The target is DUF306 domain-containing protein from Paracidobacterium acidisoli.

Target sequence: MTILTFAGCNDSTEYETPTPSRFQKTVIGKWESKDGTTVWFGSDGRLKLSTLLNICSIWANYNVSDFSDGTYVVENITHIVGSCNEKAQTGRGREKLDVLDSNHLLFGPLELTRSQDSQ

Starting design, a nanobody, numbered like the target sequentially along its chain: QVKLQESGGGLVQPGESLTLSCAVSVRVSSIELFGWYRQAPGKQREMVASIADDGNTLYLDSVKGRFTVSRDNTKNTVKLQMNSLKPEDTAIYYCNALNFDDDDEHSYWGQGTQVTVSS

A model of the two together, with the target as the first chain:
Amino acid sequence: MTILTFAGCNDSTEYETPTPSRFQKTVIGKWESKDGTTVWFGSDGRLKLSTLLNICSIWANYNVSDFSDGTYVVENITHIVGSCNEKAQTGRGREKLDVLDSNHLLFGPLELTRSQDSQ
Amino acid sequence: QVKLQESGGGLVQPGESLTLSCAVSVRVSSIELFGWYRQAPGKQREMVASIADDGNTLYLDSVKGRFTVSRDNTKNTVKLQMNSLKPEDTAIYYCNALNFDDDDEHSYWGQGTQVTVSS
């Protein structure tokens, strides 16, 4: 599982002023990967990522921003809960975001499908 | 619904201490993330301290070493001990509770308590 490498201490965007992405509202909600990872994008700029069985959970502040080379979830990991990979660290980073449609997206290494529980 | 009620604010002199308390209408152990936020006049609301359900804490840099957040599962409260108060700590302080579950984001805010440190 590669979710614990989201934090990028040396990933600098200081030279680029990103633009708020139109996908900010699109990501809000609960998403799942086939390996049992769940990502909740909250409406107030907080997210939670949990591995299968909640063995590891990561909390972050986030926004979705457009850079010259694509759209990213810009994050500040605030809490790491449970038994996470030793590479998981609090701090700032970003992950590439590709919105395939309203129910499918790529979030860094994760292929996510929107959870089907609103019917 | 989760109800939160802050208490313990007041007017103090620089260098004095205050203890803020947040009474919670549900078991504190059922809430994944508690936070203390503050908002000074003309400023954006900022996180001051947060505590996850495993006891891990995060603090705003300017309050580290002076403020301590804690949970008391027996009394169903979350506390913020504020020592060595400074005029720049003057703000309305808010308690926040955040859970994500199968269906929805659950974020609850108290009404706030005023802390004023005289200059």

All structures and outcomes here are computed: each result is a predicted change in binding, not one observed in an experiment.

### Design 1: A52→T + N56→V

This design, built on the starting sequence, carries two mutations in CDR2, A52→T and N56→V. Together they are predicted to boost binding, and the design becomes the new reference. In the starting design, A52 rests against the target's H79, while N56 makes only marginal contact with H79 and I80. After the change, T52 reaches both H79 and V81, and V56 packs against the same two residues. These belong to a target strand that runs under CDR2. The likely reason is the extra nonpolar contact with V81, since both new side chains carry methyl groups. Because the mutations arrive together, the gain cannot be assigned to either one.

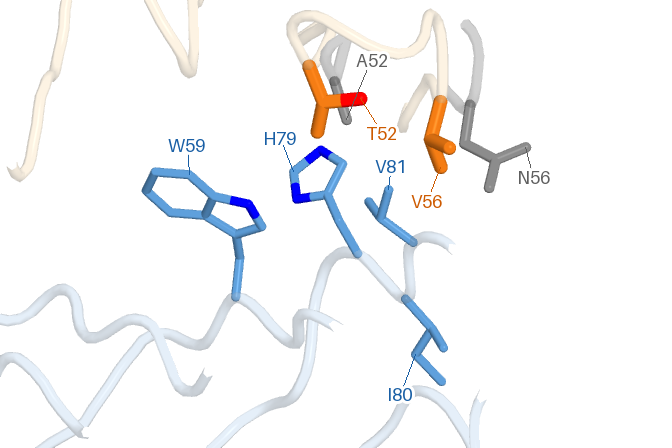
Close-up of A52→T + N56→V with target residues W59, H79, I80 and V81; the old side chains are gray, the new ones orange and the target's residues blue. The close-ups each come from a single predicted structure, whose polar contacts are dashed; the text follows the consensus of the predictions, so the two can differ.

### Design 2: E105→L

The single mutation E105→L falls in CDR3. The design is expected to be a much weaker binder, so the reference stays as it was. In the reference, E105 lies over G42 and S43 of the target and hydrogen-bonds to S43, through both that residue's side chain and its backbone. It also sits near D44, which has the same negative charge. Leucine removes that repulsion, but it cannot form the hydrogen bonds, and the model no longer places the binder with confidence. The inference is that the polar contacts with S43 matter more than the unfavorable proximity to D44.

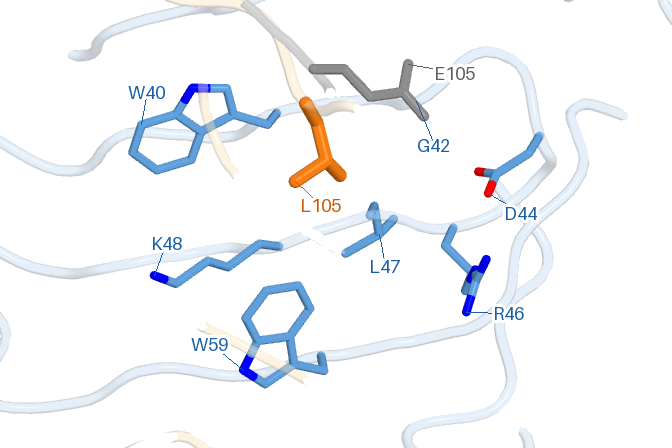
Close-up of E105→L with target residues W40, G42, D44, R46, L47, K48 and W59.

### Design 3: V56→W + F100→W

Here V56→W in CDR2 is combined with F100→W in CDR3. The modelled interface deteriorates sharply, and the reference is kept. V56 packs on the target's H79 and V81. F100 is buried more deeply, against W40, G42, L47, K48 and W59. Tryptophan is aromatic like phenylalanine, but larger, and no reliable placement emerges for either new side chain. Lack of room for the added bulk is a plausible reason. The pair does not reveal which position is the less tolerant.

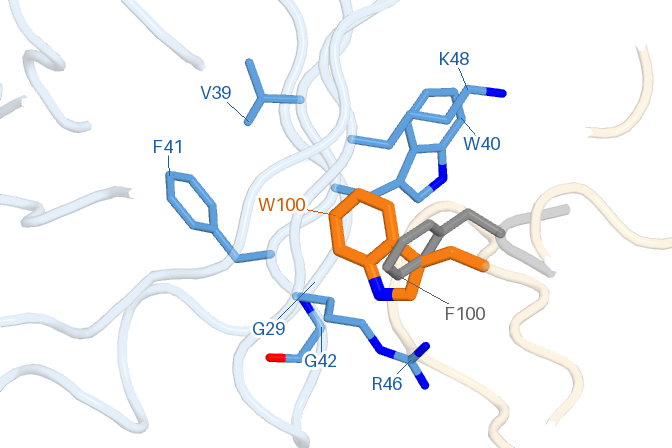
Close-up of F100→W, laid onto the earlier design's pose, with target residues G29, V39, W40, F41, G42, R46 and K48.

### Design 4: N96→W + F100→L

Both mutations, N96→W and F100→L, lie in CDR3. The pair is predicted to diminish binding severely, and the reference does not change. N96 hydrogen-bonds to the target's R46, while F100 fills the area around W40, G42, L47, K48 and W59. Tryptophan at 96 is far bulkier than asparagine and less suited to a polar partner. Leucine at 100 stays nonpolar but gives up the aromatic ring. Either loss could contribute, and without a confident pose the two cannot be separated.

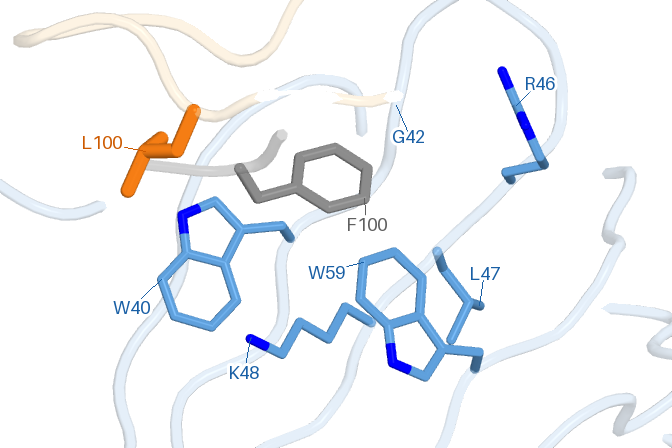
Close-up of F100→L, laid onto the earlier design's pose, with target residues W40, G42, R46, L47, K48 and W59.

### Design 5: F100→S + D101→K

Two neighbors in CDR3 change in this design: F100→S and D101→K. It is expected to be a weaker binder than the reference, which is retained. The broad packing of F100 on W40, G42, L47, K48 and W59 disappears. In its place, the backbone of S100 hydrogen-bonds to the target's S43. D101 has only a faint contact with W40 in the reference, and K101 has equally faint ones with S43 and D44. The binder also settles in a different pose, so this is not a clean swap of side chains. Still, serine is too small and polar to replace the nonpolar surface of phenylalanine, which probably accounts for part of the loss.

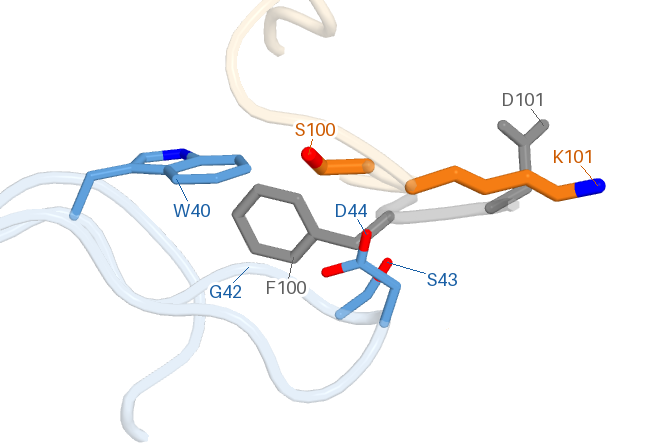
Close-up of F100→S + D101→K, with the old binder laid onto the new pose, and target residues W40, G42, S43 and D44.

### Design 6: D54→W + S107→W

This design joins D54→W in CDR2 with S107→W near the end of CDR3. The modelled interface worsens by a large margin, and the reference holds. D54 packs against V81 of the target, and S107 hydrogen-bonds to D44 and R46. Two small or medium polar side chains thus give way to two large aromatic ones, for which the model finds no dependable arrangement. At position 107, a bulky, mostly nonpolar group is a poor match for two charged partners, which may be part of the reason. The contribution of D54→W remains unknown.

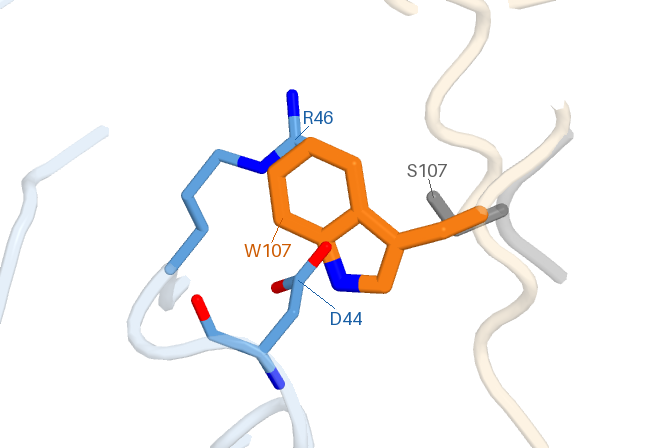
Close-up of S107→W, laid onto the earlier design's pose, with target residues D44 and R46.

### Design 7: L58→S

The mutation L58→S lies at the end of CDR2. It is predicted to boost binding strongly, and this design takes over as the reference. L58 rests on the target's T78 and H79. S58 keeps contact with both and adds a hydrogen bond from its side chain to the backbone of T78. Elsewhere, S107 loses its hydrogen bond to D44 but keeps the one to R46. The inference is that a small polar side chain suits this spot because it can satisfy the exposed backbone of the target strand, which leucine cannot do.

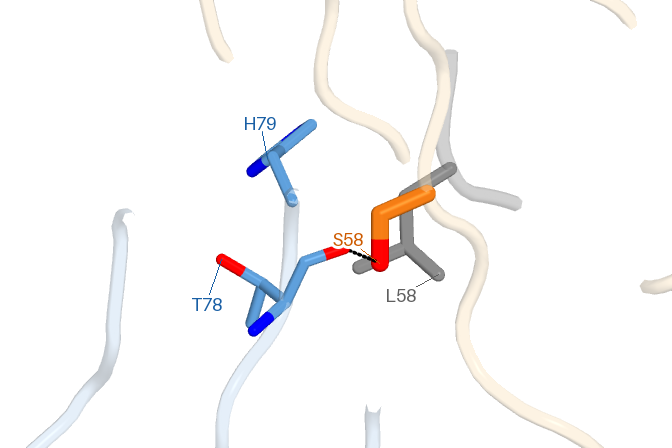
Close-up of L58→S with target residues T78 and H79.

### Design 8: S58→N

The same CDR2 position is changed again, this time by S58→N. Predicted binding is essentially unchanged, and the reference is not replaced. N58 reproduces the contacts of S58: a side-chain hydrogen bond to the backbone of T78, and packing on T78 and H79. Asparagine is somewhat larger than serine but also polar, which fits the idea that hydrogen bonding at this position counts for more than the exact shape of the side chain.

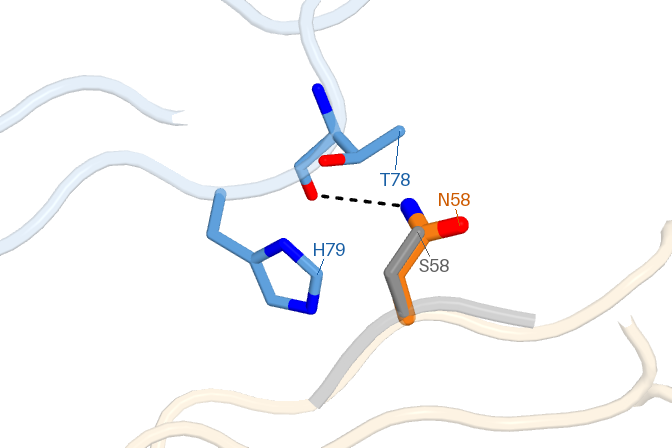
Close-up of S58→N with target residues T78 and H79.

### Design 9: L98→D

L98→D puts a negative charge in the middle of CDR3. The design is expected to be a far weaker binder, and the reference stands. L98 packs on the target's R46 and W59. An aspartate might have been thought to attract the positive charge of R46, yet the model gives no confident pose in which it does. Probably the nonpolar contact, notably with W59, is worth more here than a possible charge pairing.

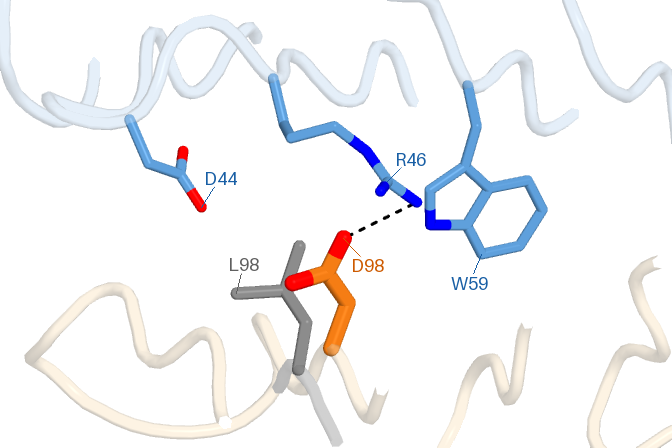
Close-up of L98→D with target residues D44, R46 and W59.

### Design 10: S58→G

S58→G strips the side chain from CDR2 position 58. This is predicted to diminish binding greatly, and the reference remains in place. The hydrogen bond from the S58 side chain to the backbone of T78 is gone, as is the packing on T78 and H79. What remains is a hydrogen bond from the backbone of G58 to H79. With serine and asparagine about equal and glycine much worse, the side chain itself appears to be doing the work.

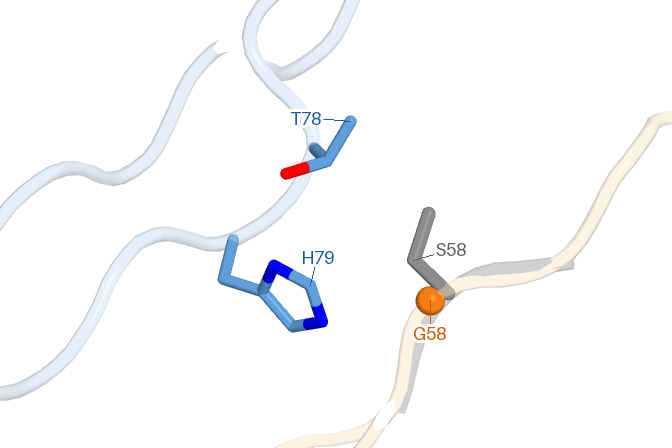
Close-up of S58→G with target residues T78 and H79.

### Design 11: S107→G

The mutation S107→G removes a small polar side chain from the end of CDR3. The modelled interface deteriorates, though less drastically than with glycine at 58, and the reference is kept. S107 hydrogen-bonds to the target's R46, whereas G107 has no lasting contact with the target. The lost hydrogen bond is the simplest explanation, as glycine has no side chain with which to form it.

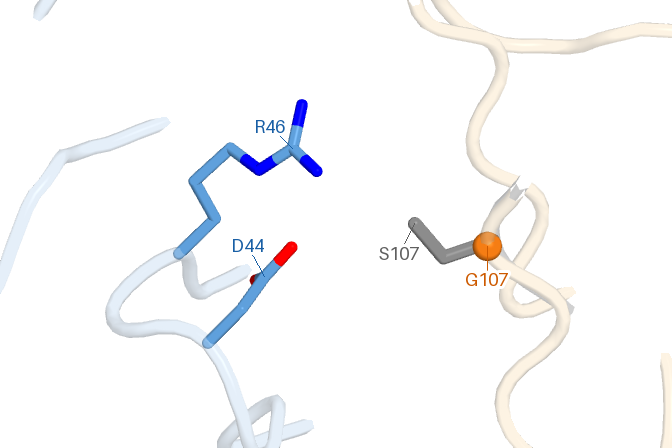
Close-up of S107→G with target residues D44 and R46.

### Design 12: L33→P

L33→P is a mutation in CDR1. It is expected to make a much weaker binder, leaving the reference as it was. L33 packs on the target's W59, but the model offers no trustworthy position for P33. Proline is also nonpolar, so a loss of greasy character does not explain the result. Its rigid ring restricts the backbone, and a disturbed CDR1 loop is a reasonable guess at the cause.

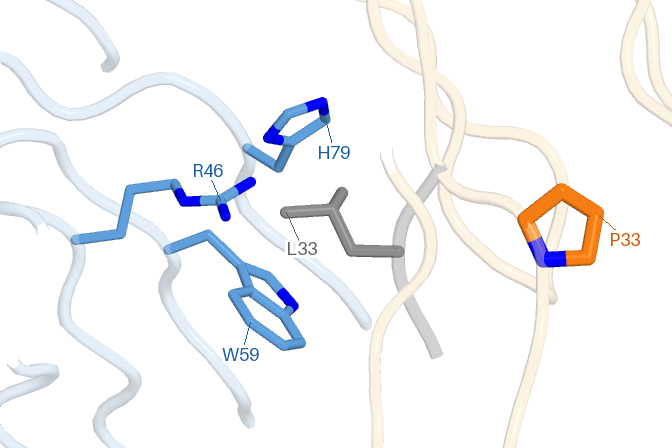
Close-up of L33→P, laid onto the earlier design's pose, with target residues R46, W59 and H79.

### Design 13: N96→L + F100→L

N96→L and F100→L place two leucines in CDR3. Binding is predicted to fall steeply, and the reference is unchanged. As before, N96 hydrogen-bonds to R46, and F100 packs on W40, G42, K48 and W59. Leucine at 96 cannot make the hydrogen bond, and leucine at 100 lacks the aromatic ring. No confident pose shows how either one would sit, and the two effects stay entangled.

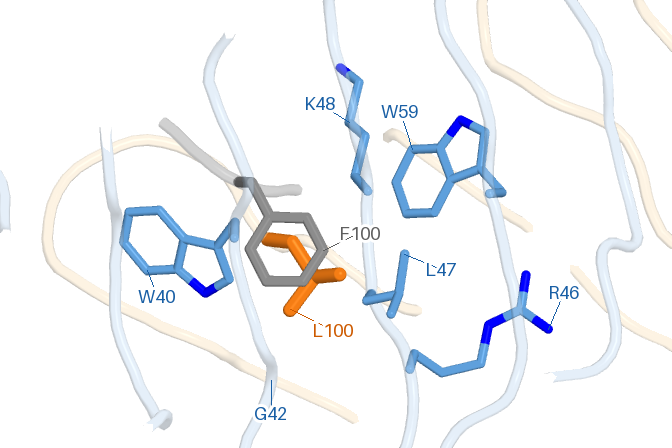
Close-up of F100→L with target residues W40, G42, R46, L47, K48 and W59.

### Design 14: V56→N

V56→N restores the starting residue at this CDR2 position, while T52 and S58 remain. The modelled interface neither improves nor deteriorates noticeably, and V56 stays in the reference. N56 still packs on H79 and V81, and it hydrogen-bonds to H79 through both its side chain and its backbone. Around it, M47 gains contact with T78 and S107 regains its hydrogen bond to D44, but T52 and D54 lose their contacts with V81. These gains and losses may roughly cancel.

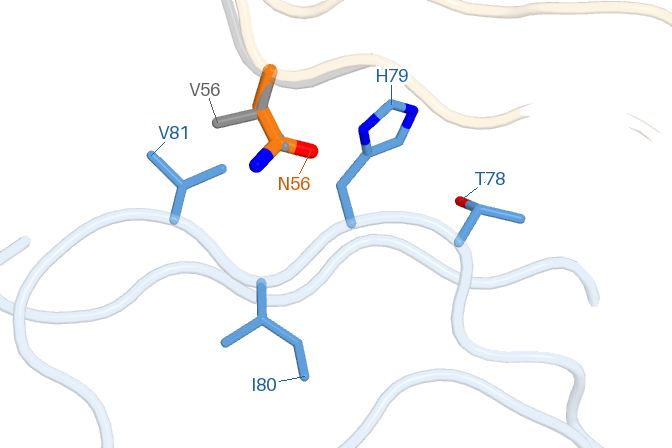
Close-up of V56→N with target residues T78, H79, I80 and V81.

### Design 15: I51→H

I51→H alters a CDR2 residue at the margin of the interface. The design is nevertheless expected to be a far weaker binder, and the reference persists. I51 only grazes the target's H79, and H51 has no steady contact at all. S107 even gains a hydrogen bond to D44. The listed contacts do not explain so large a drop.

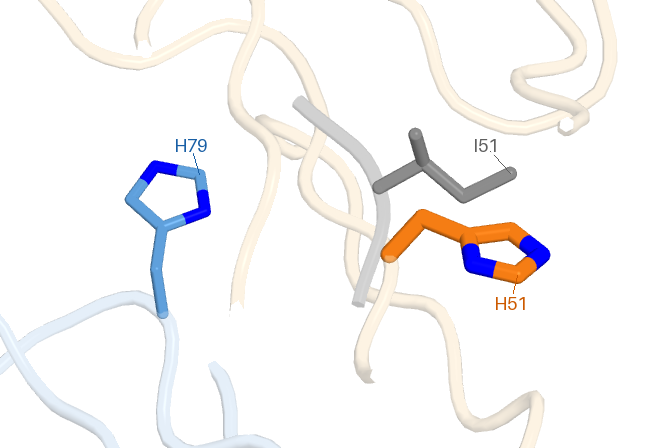
Close-up of I51→H with target residue H79.

### Design 16: L33→I + V56→I

Two conservative mutations are paired here: L33→I in CDR1 and V56→I in CDR2. The pair is predicted to diminish binding, and the reference is retained. I33 still packs on W59, and I56 still packs on H79 and V81. The visible difference lies elsewhere, where S107 loses its hydrogen bond to R46. That loss may contribute, but the contacts do not show which mutation causes it.

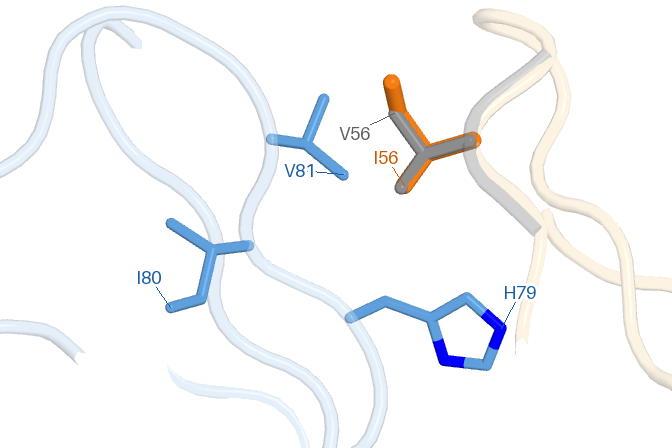
Close-up of V56→I with target residues H79, I80 and V81.

### The best design

The best design overall is the one from L58→S, which also carries A52→T and N56→V. It is predicted to bind far better than the starting design.

Best design sequence: QVKLQESGGGLVQPGESLTLSCAVSVRVSSIELFGWYRQAPGKQREMVASITDDGVTSYLDSVKGRFTVSRDNTKNTVKLQMNSLKPEDTAIYYCNALNFDDDDEHSYWGQGTQVTVSS

Its modelled interface is confident. Beyond the contacts already described, E32 forms a salt bridge with the target's K48, Y37 hydrogen-bonds to R46, and D103 pairs with K30 and hydrogen-bonds to S118.

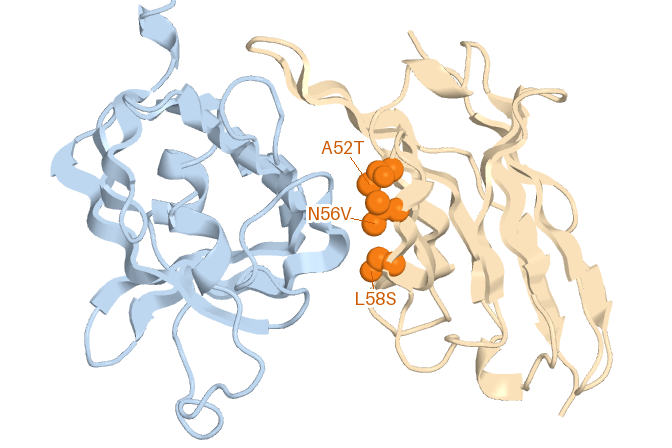
The whole complex, with the target in pale blue, the binder in pale orange, and the side chains that differ from the starting design as orange spheres.

### What this target favors in a binder

The predictions favor a CDR3 that combines a nonpolar center with polar flanks. At 98, a nonpolar side chain is favored against R46 and W59, and a negative charge should be avoided. At 100, phenylalanine covers W40, G42, K48 and W59. Every design that replaces it with tryptophan, leucine or serine is predicted to be weaker, but each carries a second mutation, so the preference for phenylalanine is likely rather than isolated.

Around that center, E105 is best kept for its hydrogen bonds to S43, even with D44 nearby. S107 is worth keeping as a small polar partner for R46: glycine alone weakens predicted binding, and tryptophan fails in a pair. N96 also hydrogen-bonds to R46, and its replacement by large or nonpolar residues fares badly, though only alongside changes at 100.

In CDR2, position 58 gives the clearest lesson. A small polar side chain that hydrogen-bonds to the backbone of T78 is favored, with serine and asparagine about equal, leucine much poorer and glycine poor as well. Position 56 accepts valine or asparagine equally in the improved design. Threonine at 52 is part of a favorable pair, but its own share is untested. I51 should not become histidine, despite its slight contact with the target.

In CDR1, L33 supplies nonpolar contact with W59, and proline should be avoided there. The verdict on isoleucine is uncertain, since it was tried only together with a change at 56.